The target is a DUF1048 domain-containing protein from unclassified Bacillota.

Target sequence: MVEELMNRYWDMAMESGPDLEGFVKRAAAGEFGPVSRADITAFLREVEAITIANIETKASEGGVFARMKDEVIQETRAQINELIEKYGEM

Starting binder sequence: SQARRLAERGLRPPIRIIRAPAFEIELVRDENNRLVAIISYYDDEEGGESELYLTLQQFLWAVEVLDVADPDLTPRERSRRLRALRRFLGQ

Structure prediction before any mutation:
Amino acid sequence: MVEELMNRYWDMAMESGPDLEGFVKRAAAGEFGPVSRADITAFLREVEAITIANIETKASEGGVFARMKDEVIQETRAQINELIEKYGEM
Amino acid sequence: SQARRLAERGLRPPIRIIRAPAFEIELVRDENNRLVAIISYYDDEEGGESELYLTLQQFLWAVEVLDVADPDLTPRERSRRLRALRRFLGQ
Repeated sequence: MVEELMNRYWDMAMESGPDLEGFVKRAAAGEFGPVSRADITAFLREVEAITIANIETKASEGGVFARMKDEVIQETRAQINELIEKYGEM
Repeated sequence: SQARRLAERGLRPPIRIIRAPAFEIELVRDENNRLVAIISYYDDEEGGESELYLTLQQFLWAVEVLDVADPDLTPRERSRRLRALRRFLGQ
């Protein structure tokens, strides 16, 4: 299920721009078939892991992004936790 | 002033401002305490300063997919990518 949600999210993001909360709302409403709150949690943790890895990689290249790495990682974790509280399992 | 500009949009004073020769990134919080990235750049097609207001996900997309923060980009190349992002997002 997580891999299917990842593929659907990236397709949506490439087509109309990234909107993670909008995607999770659609998943929770059953638009992609039966998706449990545990599935949503696992998906969101995978998105978090990939996102943080990409931030670390981009920050290692230096430049202006390296100077905001900690703030962007902290906000990523906070927003993922908020979505898990709302649509997933605590 | 910049404070008035942000307040009119319901945004708080910046928590971080990062300046480069041809663009600026401001990290601010909105009314719901969510991070907003504001990218300011000179748009030579529109003849002036342009701004993009990005959610966290949109900002990360710009960095990862469009490389808008790449230190090796010329200002003209960076502005071209930011203009394309503006059109893609409908801003």

All structures and outcomes here come from computed predictions rather than measurements.

## Variant 1

Binder Q2 makes no lasting target contact, while R16, on strand 1, salt-bridges target E71 and hydrogen-bonds to the R67 backbone. Is the Q2->R, R16->M variant predicted to bind more strongly?

Prediction: Yes, it appears to. M16 rests against target M68, suggesting that nonpolar packing suits this spot, though neither change is tested alone. This variant becomes the parent sequence.

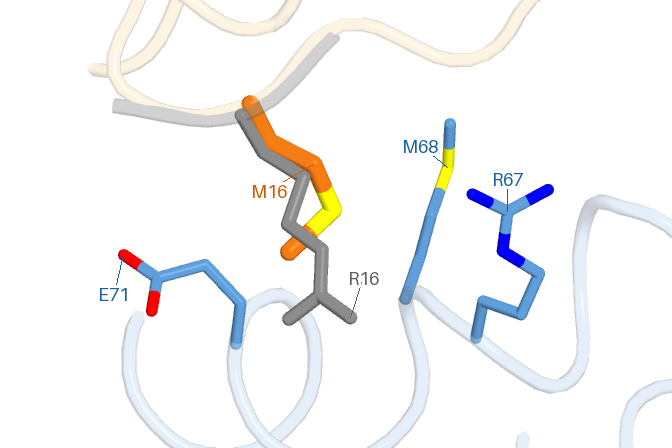
R16->M near target R67, M68 and E71, with the old side chain gray, the new one orange and target residues blue. Here and below, any dashes link polar atoms that lie close in one sampled model; the discussion ignores those that don't recur across predictions.

## Variant 2

Binder L35, on strand 3, touches target E75 and hydrogen-bonds to it through the backbone; L56, on helix 2, meets target V72, E75, T76 and Q79. Does L35->I with L56->R raise binding?

Prediction: It doesn't; it lowers it sharply. No reliable bound arrangement emerges, so contacts cannot explain the loss.

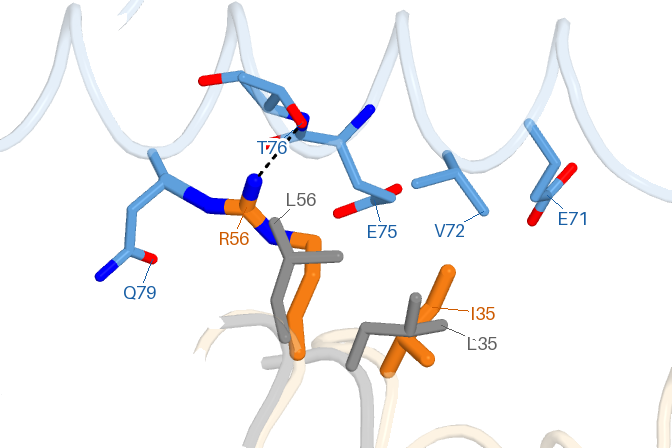
L56->R and L35->I near target E71, V72, E75, T76 and Q79.

## Variant 3

Binder V63, on helix 2, touches target K58 and F65, and loop residue D67 salt-bridges that lysine. Should V63->R with D67->E bind worse than the parent sequence?

Prediction: Yes, far worse. R63 keeps the same neighbors, but E67 loses the salt bridge. That loss, or placing arginine beside a positive lysine, may be responsible.

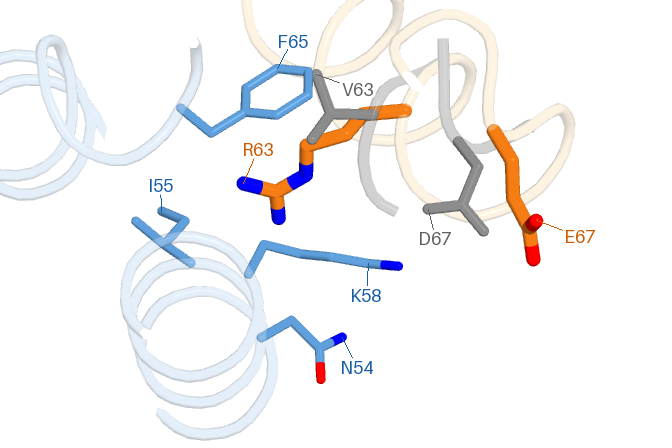
V63->R and D67->E near target N54, I55, K58 and F65.

## Variant 4

On binder helix 2, L56 lies against target V72, E75, T76 and Q79, and F59 against target F65 and M68. Is the L56->Q, F59->V variant expected to bind more tightly?

Prediction: No, it appears much weaker. Q56 keeps target E75 and hydrogen-bonds to T76 but leaves V72 and Q79, while V59 loses target F65. The hydrogen bond probably cannot repay the lost packing.

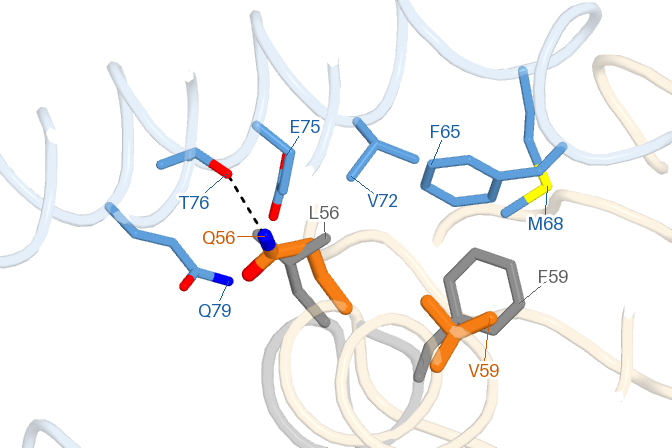
L56->Q and F59->V near target F65, M68, V72, E75, T76 and Q79.

## Variant 5

Binder A3 has no stable target contact, and E64, on helix 2, touches target N54. Does A3->R with E64->F strengthen binding?

Prediction: It does. R3 stays out of contact, while F64 reaches target N54, I55 and K58. The ring plausibly covers isoleucine and lysine's carbon chain better than glutamate can, although its effect is not isolated. Both changes join the parent sequence.

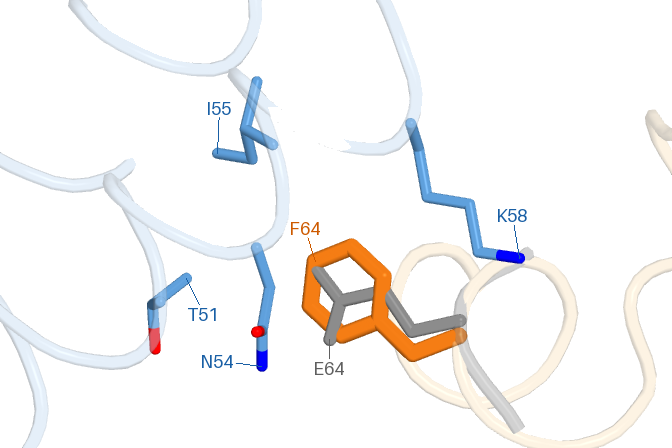
E64->F near target T51, N54, I55 and K58.

## Variant 6

Binder D67 pairs with target K58 but also sits near the negatively charged target E61. Should D67->L bind worse than the parent sequence?

Prediction: Yes, far worse. The binder can no longer be placed with confidence. Leucine cannot form a salt bridge, which presumably matters more than relief from repulsion.

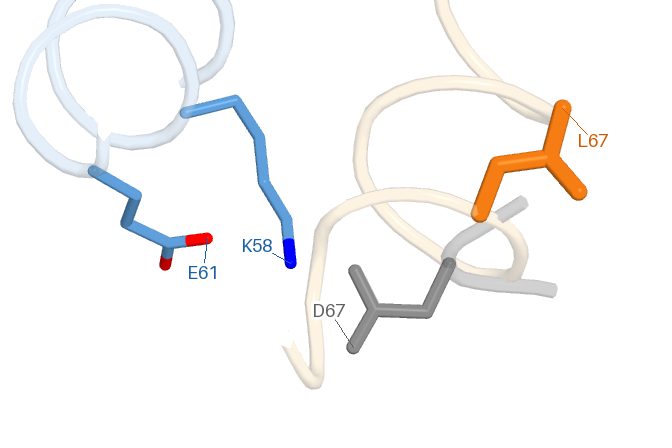
D67->L overlaid on the parent's pose, near target K58 and E61.

## Variant 7

Binder A37, on strand 3, has no consistent partner on the target. Is the A37->F variant predicted to bind more strongly?

Prediction: Yes, it appears stronger. F37 reaches target V72, probably filling nonpolar space that alanine leaves empty. Contact with target E71 also shifts from binder I15, L27 and R29 to M16. The change is carried forward.

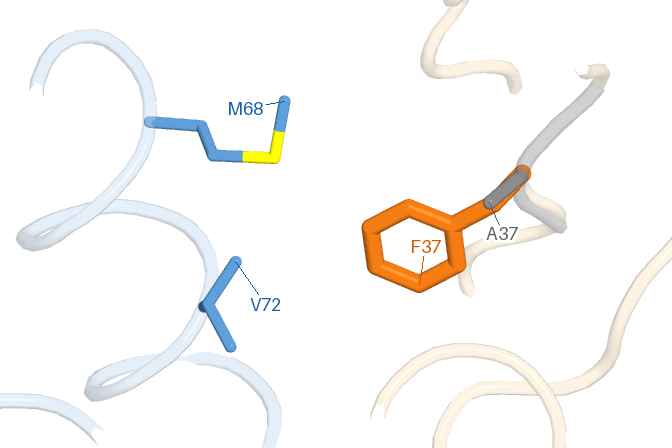
A37->F near target M68 and V72.

## Variant 8

Binder V63 nestles against target K58 and F65. Does V63->I raise binding?

Prediction: It doesn't; binding is essentially flat. Isoleucine touches the same residues, so its extra carbon seems tolerated without adding anything. The parent sequence keeps valine.

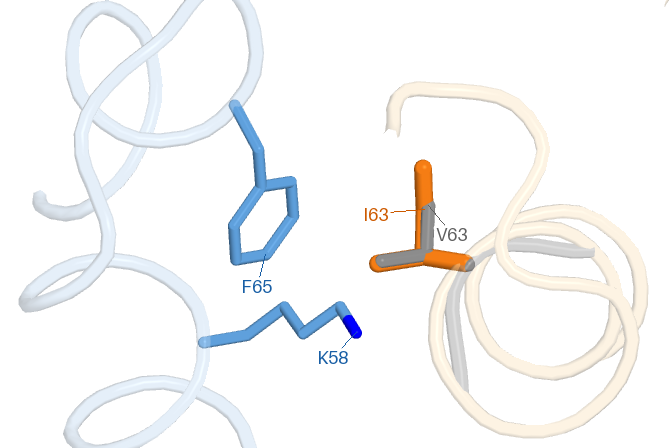
V63->I near target K58 and F65.

## Variant 9

Binder L60, on helix 2, contacts target I55 and F65; L89, on helix 3, has no regular target contact. Should L60->A with L89->V weaken binding?

Prediction: Yes, greatly. Neither new residue holds a target contact. Alanine likely leaves a hydrophobic gap, though V89 could also affect the binder's fold.

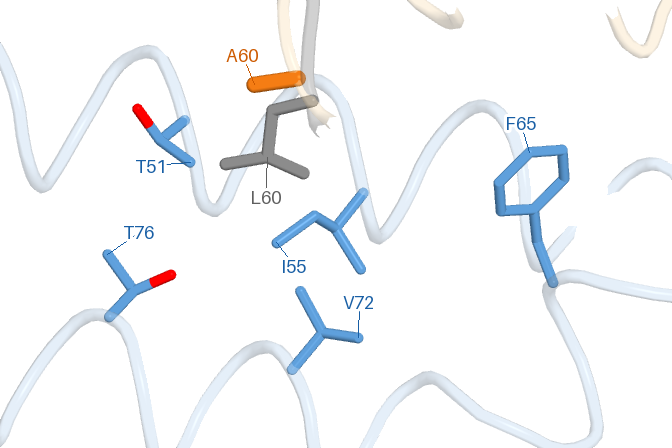
L60->A near target T51, I55, F65, V72 and T76.

## Variant 10

Binder L56 touches target E75, T76 and Q79, while F88, on helix 3, covers target E15, S16 and G17. Is the L56->H, F88->H variant expected to bind more strongly?

Prediction: No, it appears weaker. H56 adds target V72 and a hydrogen bond to T76, but H88 disengages. Losing the phenylalanine's packing may outweigh those gains.

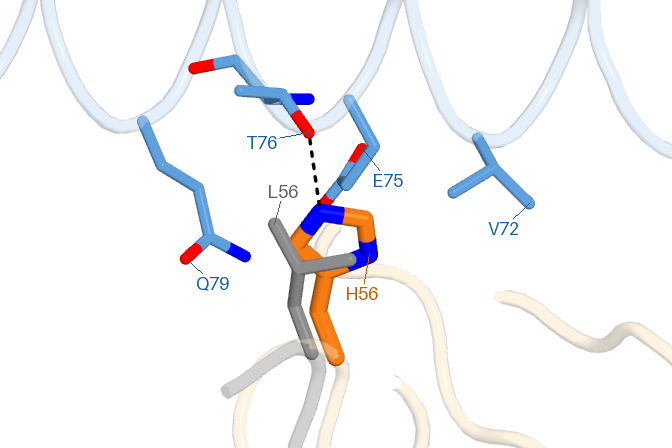
L56->H near target V72, E75, T76 and Q79.

## Variant 11

Binder L60 sits against the hydrophobic target residues I55 and F65. Does L60->I improve binding?

Prediction: It doesn't; it lowers it. I60 touches target T51 instead. Isoleucine matches leucine in size but branches nearer the backbone, so shape seems to matter here.

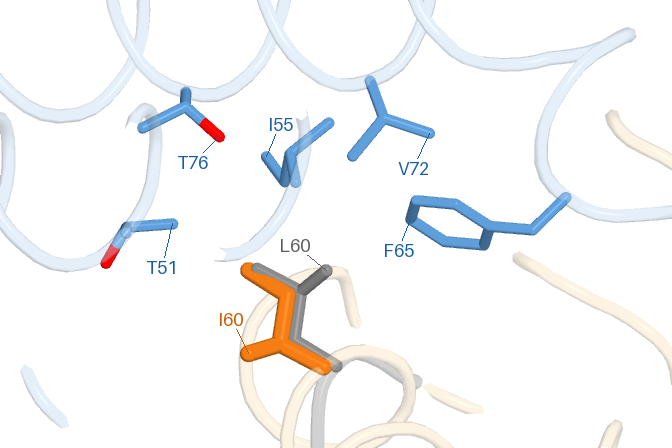
L60->I near target T51, I55, F65, V72 and T76.

## Variant 12

Binder R34, on strand 3, salt-bridges target E21 and E82 near the positive K86; W61, on helix 2, contacts target W10, A13, M14 and P18. Should R34->Y with W61->M bind worse than the parent sequence?

Prediction: No, about the same. Y34 leans on target E82 and hydrogen-bonds to it, while M61 retains only target A13 and P18. Reduced repulsion may offset the lost contacts. Neither change is kept.

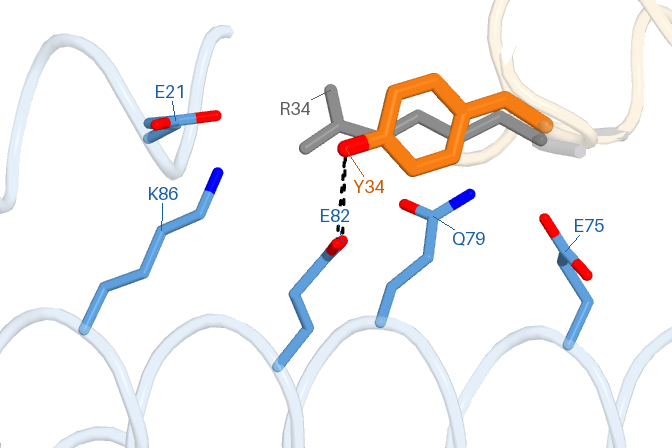
R34->Y near target E21, E75, Q79, E82 and K86.

## Variant 13

Binder L60 offers a nonpolar surface to target I55 and F65. Is the L60->Q variant predicted to bind more tightly?

Prediction: No, it appears to bind more weakly. Like isoleucine, glutamine trades those partners for target T51. Its polar amide is probably a poor match for the hydrophobic patch.

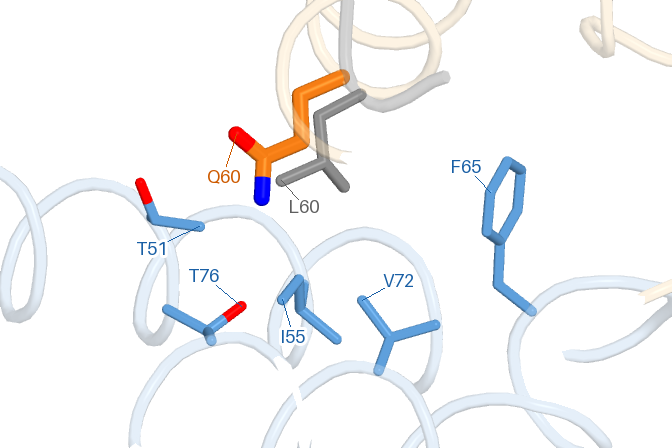
L60->Q near target T51, I55, F65, V72 and T76.

## Variant 14

On binder helix 2, Q57 touches target P18 and L20, and F64 spans target N54, I55 and K58. Does Q57->F with F64->Y raise binding?

Prediction: It doesn't; binding falls. F57 keeps only target L20, and Y64 only target N54. Either larger side chain may fit less snugly.

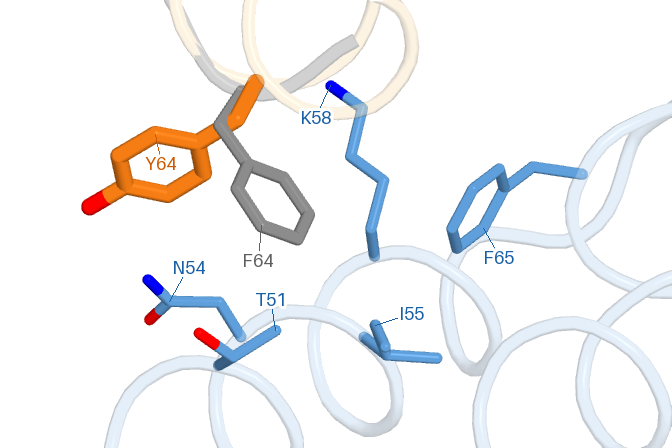
F64->Y near target T51, N54, I55, K58 and F65.

## Variant 15

Binder M16 contacts target M68 and E71, while L35 meets target E75 through packing and a backbone hydrogen bond. Should M16->K with L35->K bind worse than the parent sequence?

Prediction: Yes, worse. K16 salt-bridges target E71 and hydrogen-bonds to the R67 backbone, but leaves M68. K35 salt-bridges target E75, which loses its backbone bond from position 35 and its bridge to binder R29. The new charge pairs seem worth less than what they displace.

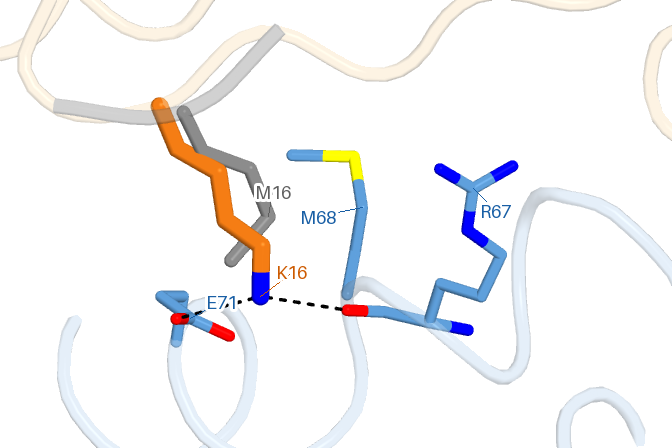
M16->K near target R67, M68 and E71.

## Variant 16

Binder F59 presses against target F65 and M68. Is F59->V alone expected to give stronger binding?

Prediction: No, binding appears weaker. Valine holds neither contact and is probably too short. The larger drop in variant 4 hints that L56->Q also hurts, though the parent sequences differ.

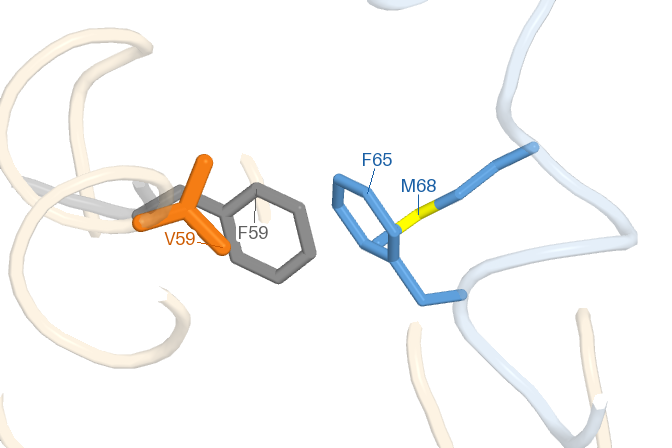
F59->V near target F65 and M68.

## Variant 17

Binder L35 lies against target E75, with its backbone hydrogen-bonded to that residue. Does L35->E raise binding?

Prediction: It doesn't; it lowers it severely. There is no dependable model of the complex to inspect, but repulsion between the neighboring glutamates is a likely cause.

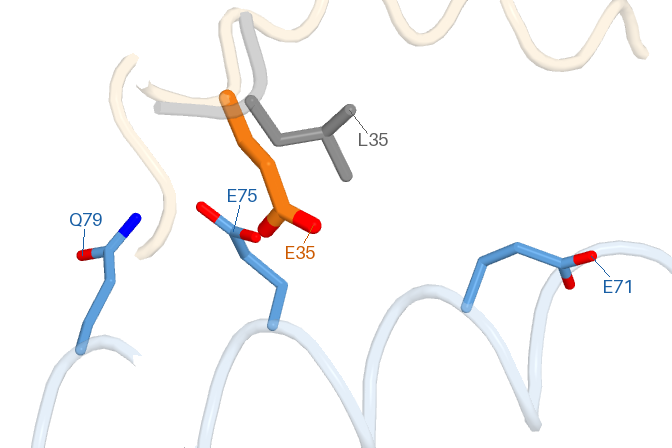
L35->E overlaid on the parent's pose, near target E71, E75 and Q79.

## What the predictions favor

The best design is variant 7, which carries Q2->R, A3->R, R16->M, A37->F and E64->F. Its interface is modelled confidently, and it is predicted to bind far better than the starting binder.

Final binder sequence: SRRRRLAERGLRPPIMIIRAPAFEIELVRDENNRLVFIISYYDDEEGGESELYLTLQQFLWAVFVLDVADPDLTPRERSRRLRALRRFLGQ

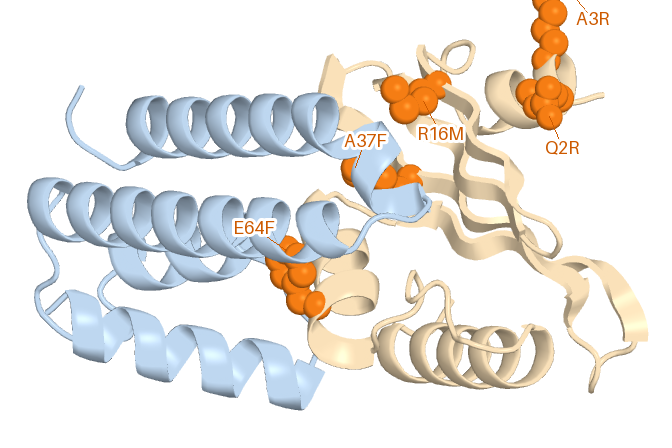
The final complex, with the target pale blue, the binder pale orange and changed side chains as orange spheres.

The predictions favor well-fitted nonpolar side chains against target I55, F65, M68 and V72. On binder helix 2, phenylalanine beats valine at 59, leucine beats isoleucine and glutamine at 60, and either valine or isoleucine serves at 63. On the strands, phenylalanine at 37 improves on alanine. Binder M16, L56, F64 and F88 also look useful, though the evidence comes from paired changes.

Around this core, the predictions favor keeping binder D67 paired with target K58, and binder R29 and L35 engaged with target E75. They argue against an acid at binder position 35, against shrinking the core side chains, and against giving up hydrophobic packing for a new hydrogen bond or salt bridge.